Target, a DUF3293 domain-containing protein from Polynucleobacter (possibly one domain of it): MNFQRIYQKAHYSVLVPSVSGQDIELGFRIDESNQQIEELLTKHQRSTACFITASNPNGQRIDEQKNEARMKELETFIQEKQLPYYFGQGGDPKGAWIEKSLLVVGIELGDADQLARHFEQNAIVWLQRGLAPALRWYI
Starting binder, a nanobody: QVQLQESGGGLVQAGGSLRLSCAASGSISSSHHMTWYRQAPGKQREWVATMFGGDDTDYASSVEGRFTLSRDNAKNTVYLQMNSLKPEDTAVYYCNLRSFSGSYWGQGTQVTVSS

The site combines three kinds of surface on the target. Helices supply K43, H44, M71, K72, E75 and Q79. Strands supply P17, S18, G21, D23, Y85, Y86, F87, G88, K100, S101 and L102. Loops add V19, S20, Q82, L83 and P84. Greasy and aromatic patches therefore lie beside charged and polar ones. Numbering runs sequentially along each chain. Structures and binding outcomes alike are computed, judged from how well a predicted interface scores, and nothing here is measured. The template is the best design so far, and each step tries one or two replacements on it.

Problem: Rate H33V, a replacement in the binder's CDR1: helps, hurts, or neutral? The starting template has no trustworthy modelled pose, so the partners of H33 are unknown.

Solution: Predicted to hurt. The template stays as it is. V33 has no reliable pose either, so the contacts cannot explain the drop. Valine does give up histidine's ability to hydrogen-bond.

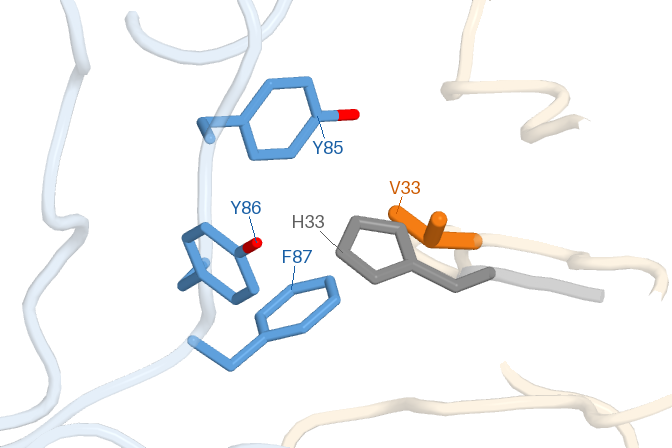
Close-up of H33V, with the old side chain gray, the new one orange, and target residues Y85, Y86 and F87 blue. Here and below, any dashes link polar atoms that lie close in one sampled model; the discussion ignores those that don't recur across predictions.

Problem: Would the variant with R98H and F100N, both in CDR3, bind the target better or worse than the template? Neither R98 nor F100 has a dependable contact to start from.

Solution: Worse than the template, by prediction, so neither replacement is kept. H98 and N100 remain unplaced. The pair trades a firm positive charge and a greasy ring for more polar, smaller groups, but nothing here separates their effects.

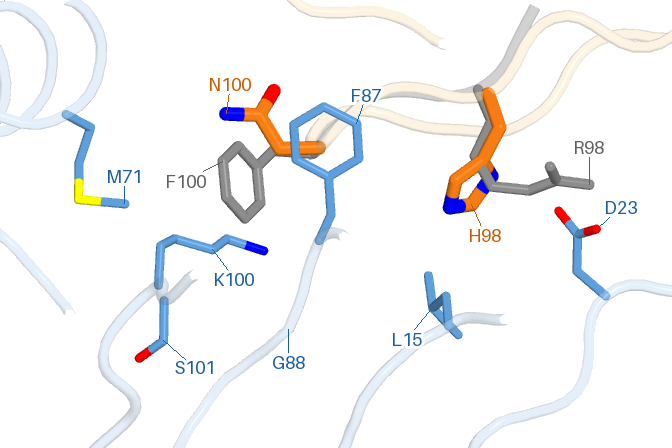
Close-up of R98H and F100N, with target residues including D23, M71, F87 and K100 drawn.

Problem: Is the variant with H32Y, in CDR1, going to bind the target worse? The contacts of H32 are still undefined.

Solution: No, about equally, as predicted. The template is unchanged. Y32 has no confident placement, so the model offers no reason why this aromatic-for-aromatic exchange makes little difference.

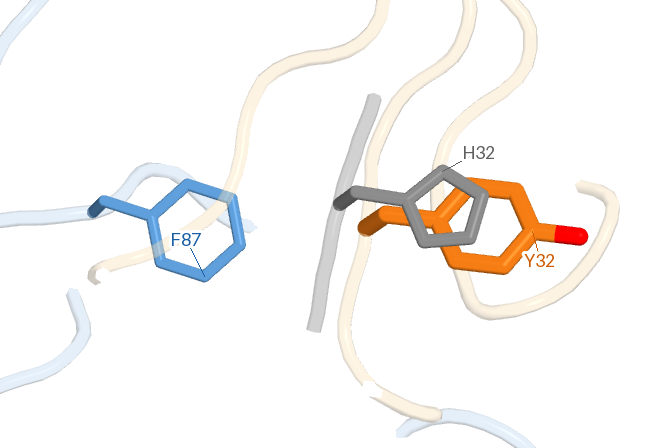
Close-up of H32Y, with target residue F87 drawn.

Problem: Rate G54Q, in CDR2: helps, hurts, or neutral? G54 has no side chain beyond hydrogen, and its surroundings in the complex are uncertain.

Solution: Predicted to hurt. G54 stays. Q54 gains no dependable contact. Its longer polar side chain may be awkward in this loop, but without a pose that is only a possibility.

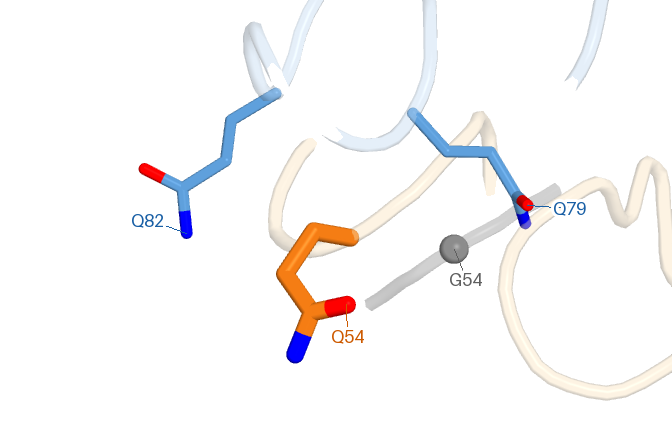
Close-up of G54Q, with target residues Q79 and Q82 drawn.

Problem: Would the S31L variant bind the target better or worse than the template? S31 is a small polar residue in CDR1, again with no reliable partner.

Solution: Far better than the template, by prediction. S31L is carried forward. Oddly, L31 itself makes no steady contact with the target in the new model, so the contacts don't explain the gain. A greasy residue may favor this surface in ways the listed contacts miss.

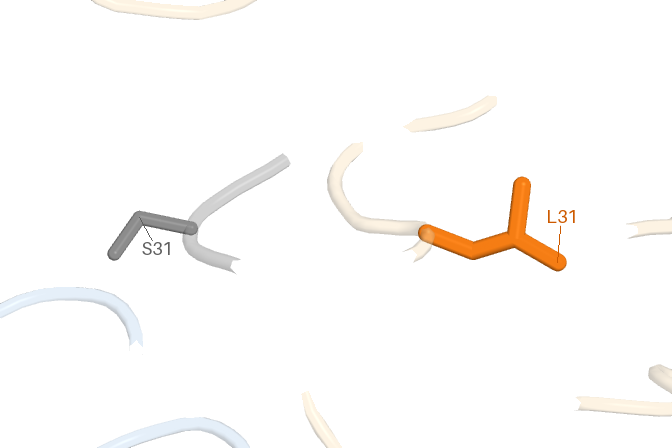
Close-up of S31L, with the old binder laid onto the new pose and no target residue near enough to be drawn.

Problem: Is the D56V variant going to bind the target worse? In the new template, D56 in CDR2 hydrogen-bonds to H44, packs against H44 and P84, and forms a salt bridge with R46 of the target.

Solution: No, better, as predicted. D56V joins the template. V56 gives up those polar links and packs against Q82, L83 and P84, while the binder's F100 gains S101. H32 loses Q79, and W47 loses P17 and S18. The likely reason is that apolar valine suits L83 and P84 better than a charged side chain does.

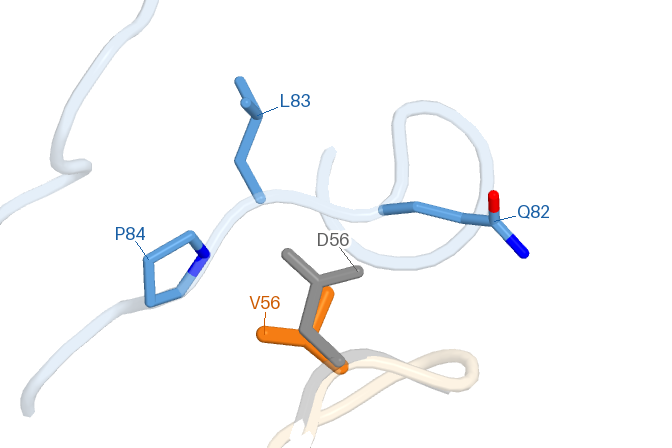
Close-up of D56V, with the old binder laid onto the new pose and target residues Q82, L83 and P84 drawn.

Problem: Rate H33L in CDR1 together with D58Q in CDR2: helps, hurts, or neutral? H33 hydrogen-bonds to the backbone of Y85 and packs on Y85, Y86 and F87. D58 forms a salt bridge with K43.

Solution: Predicted neutral. Neither is kept. L33 packs on P17, Y86 and F87, and Q58 packs on K43 and hydrogen-bonds to its backbone. V56 loses P84, but H32 now packs on P84 and Y85 and hydrogen-bonds to the backbone of Y85. That new bond may offset the one lost at position 33.

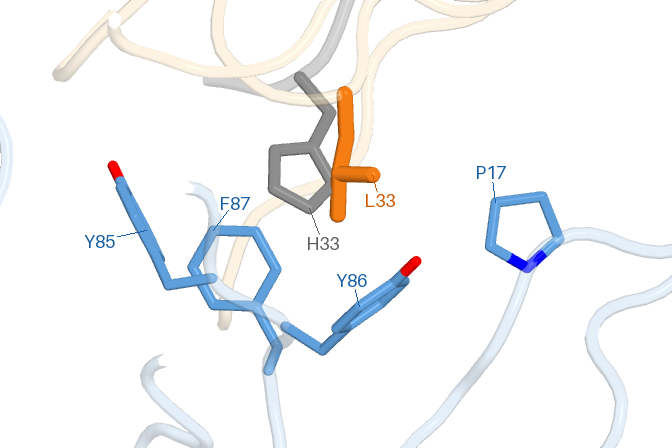
Close-up of H33L, with target residues P17, Y85, Y86 and F87 drawn.

Problem: Would the F52L variant bind the target better or worse than the template? F52, in CDR2, packs against H44, P84 and Y86.

Solution: Worse than the template, by prediction, so F52 stays. L52 keeps Y86 and pairs backbone to backbone with Y85, but loses H44 and P84. H32 gains Q79, and W47 gains P17 and S18, evidently without making up the difference. Leucine probably lacks the aromatic surface this spot favors.

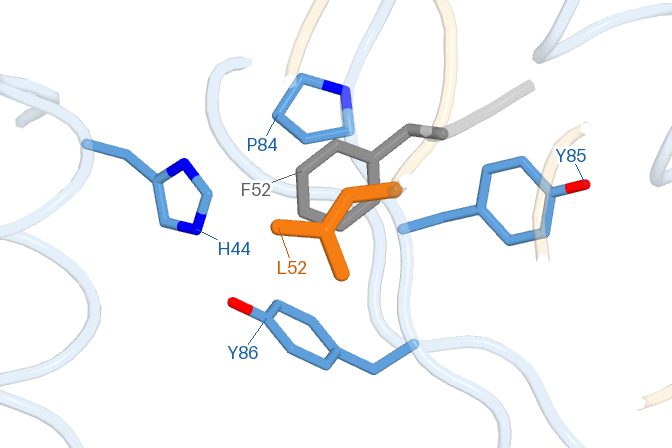
Close-up of F52L, with target residues H44, P84, Y85 and Y86 drawn.

Problem: Is the variant with H33L alone going to bind the target worse? H33 still holds the backbone of Y85 and packs on Y85, Y86 and F87.

Solution: Yes, worse, as predicted. H33 is retained. L33 packs only on F87, although H32 picks up packing on Y85. Apolar leucine cannot replace the histidine's hydrogen bond, a likely part of the cost. With D58Q alongside, the same replacement came out about level, so its effect depends on context.

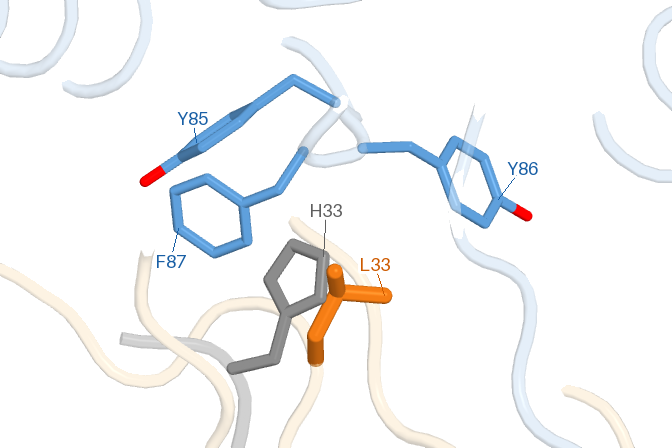
Close-up of H33L, with target residues Y85, Y86 and F87 drawn.

Problem: Rate G53A in CDR2 together with F100H in CDR3: helps, hurts, or neutral? G53 only grazes Q79 and Y85, whereas F100 packs on M71, F87, K100, S101 and L102.

Solution: Predicted to hurt badly. The template stands. The variant has no dependable pose, so A53 and H100 have no contacts to compare. Exchanging a greasy ring for a more polar one may weaken the M71 and L102 side, but G53A could share the blame.

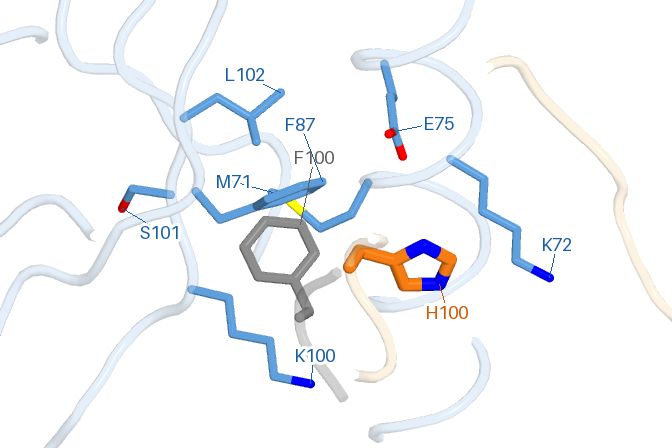
Close-up of F100H, with target residues M71, K72, E75, F87, K100, S101 and L102 drawn.

Problem: Would the F52I variant bind the target better or worse than the template? F52 packs on H44, P84 and Y86.

Solution: Worse than the template, by prediction, and not adopted. I52 keeps P84 and Y86 but loses H44, while H32 gains Q79. As with leucine, the missing aromatic ring is the likely reason.

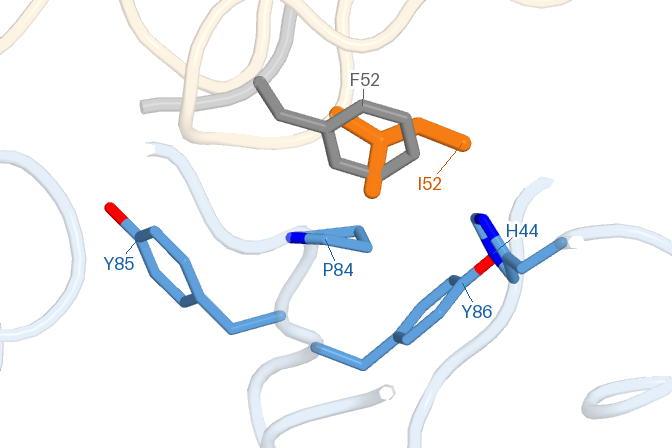
Close-up of F52I, with target residues H44, P84, Y85 and Y86 drawn.

Problem: Is the S30L variant going to bind the target worse? S30, in CDR1, hydrogen-bonds to E75.

Solution: Yes, worse, as predicted. S30 stays for now. L30 packs on Q79 instead. Losing the polar link to E75 may contribute, though one variant cannot show how much that link matters.

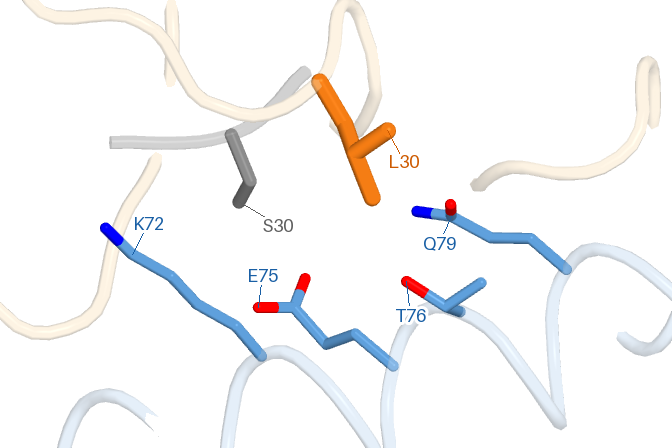
Close-up of S30L, with target residues K72, E75, T76 and Q79 drawn.

Problem: Rate F52Y and F100Y together: helps, hurts, or neutral? F52 packs on H44, P84 and Y86; F100 packs on M71, F87, K100, S101 and L102.

Solution: Predicted to hurt badly. Both phenylalanines remain. Y52 hydrogen-bonds to K43 and keeps H44 and Y86, but loses P84. Y100 keeps F87, K100 and L102 and hydrogen-bonds to the backbones of G88 and S101, but loses M71. The added polarity may suit these greasy contacts poorly; the two effects cannot be separated.

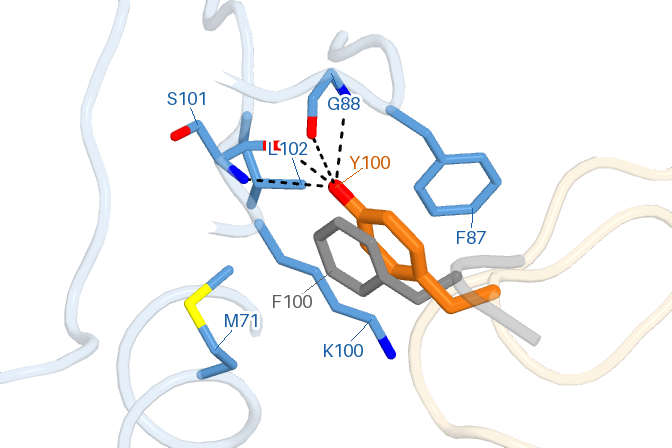
Close-up of F100Y, with target residues M71, F87, G88, K100, S101 and L102 drawn.

Problem: Would the F100I variant bind the target better or worse than the template? The phenylalanine spans M71, F87, K100, S101 and L102.

Solution: Neither; about the same, by prediction. F100 is kept. I100 packs on M71 and F87, and its backbone hydrogen-bonds to K100. Elsewhere, Y37 hydrogen-bonds to D23, R45 pairs backbone to backbone with G21, and W47 packs on P17. These gains may balance the lost packing.

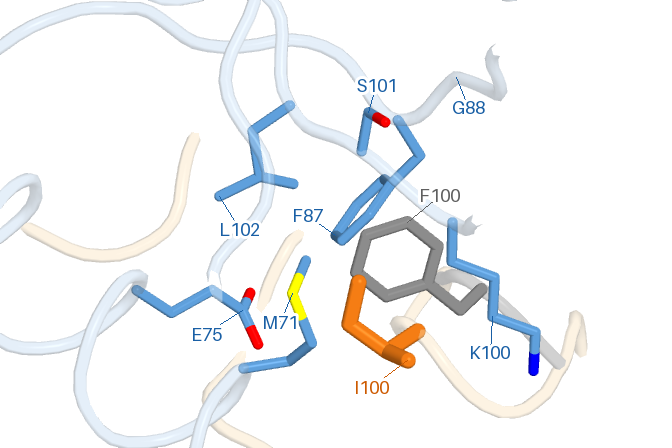
Close-up of F100I, with target residues M71, E75, F87, G88, K100, S101 and L102 drawn.

Problem: Is the S29G variant going to bind the target worse? S29, in CDR1, makes only marginal contact with K72.

Solution: No, about equally, as predicted. The template does not change. G29 has no steady contact, and the backbone of L31 gains a hydrogen bond to E75. So little was at stake at S29 that a neutral result is unsurprising.

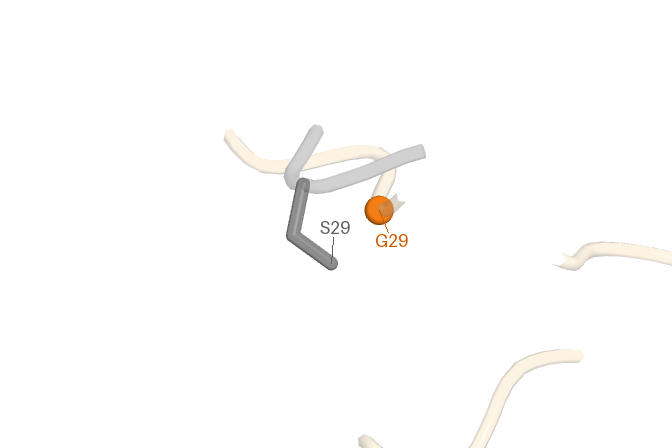
Close-up of S29G, with the old binder laid onto the new pose and no target residue near enough to be drawn.

Problem: Rate S30G in CDR1 together with D55V in CDR2: helps, hurts, or neutral? S30 hydrogen-bonds to E75, and D55 lightly brushes Q82.

Solution: Predicted to help greatly. Both replacements enter the template. G30 only skims K72, so the bond to E75 is evidently dispensable here. V55 packs on Q79, L31 gains K72, F52 gains Y85, and R98 hydrogen-bonds to the backbone of G21. Removing a negative charge at 55 may aid packing, but the pair shares the credit.

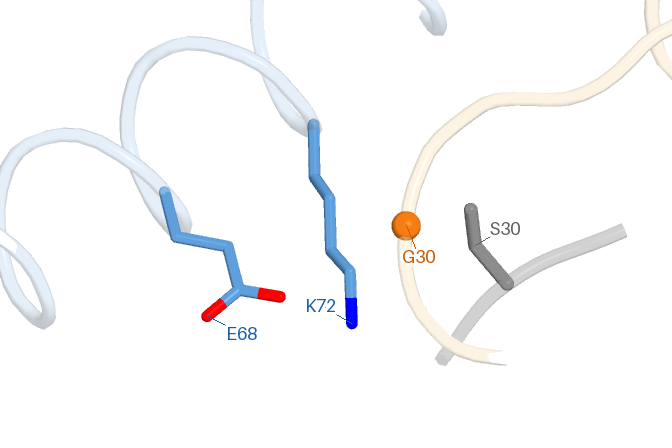
Close-up of S30G, with the old binder laid onto the new pose and target residues E68 and K72 drawn.

Problem: Would the S99W variant bind the target better or worse than the template? S99, in CDR3, touches F87 only lightly.

Solution: Far worse than the template, by prediction, so S99 stays. W99 touches F87 no more firmly, while neighboring F100 loses M71 and S101. The bulk of tryptophan probably disturbs F100.

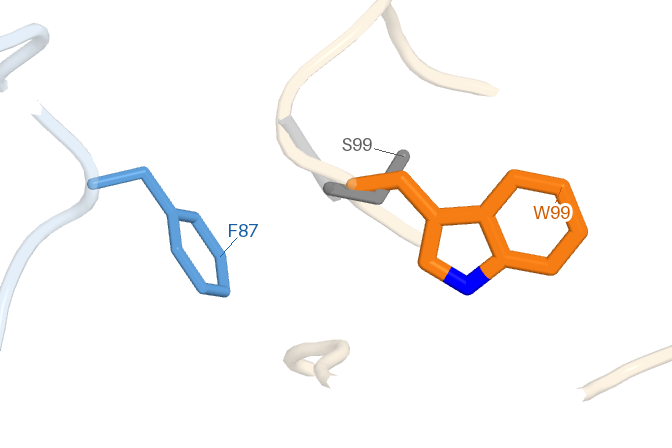
Close-up of S99W, with target residue F87 drawn.

The overall best is the template carrying S31L, D56V, S30G and D55V, predicted to be far better than the start: QVQLQESGGGLVQAGGSLRLSCAASGSISGLHHMTWYRQAPGKQREWVATMFGGVVTDYASSVEGRFTLSRDNAKNTVYLQMNSLKPEDTAVYYCNLRSFSGSYWGQGTQVTVSS

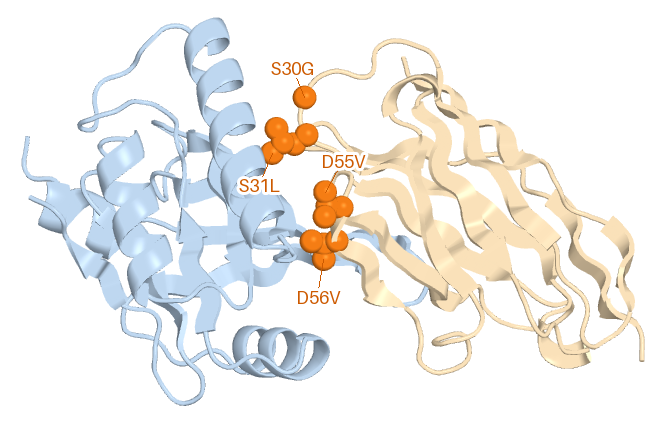
The whole final complex, with the target pale blue, the binder pale orange, and the side chains changed from the start shown as orange spheres.

What does this target want from a binder? The predictions favor greasy side chains at three places. L31 finally packs on M71, K72, E75, F87 and L102. V56 covers Q82, L83 and P84. F100 reaches M71, F87, K100, S101 and L102; isoleucine serves there about equally, while asparagine, histidine and tyrosine fared worse, each only alongside a second replacement. Position 52 favors phenylalanine against H44, P84, Y85 and Y86: leucine and isoleucine both lose ground, and tyrosine was tried only in a losing pair.

Polar anchors matter too. H33 is worth keeping for its hydrogen bond to the backbone of Y85, though H33L with D58Q came out level. D58 pairs with K43, and R98 with D23, but neither was tested alone. V55 against Q79 looks promising, with its credit shared with G30.

The predictions advise against leucine at 30, bulk at 99 and, less certainly, glutamine at 54. Positions 29 and 32 appear tolerant of the single changes tried.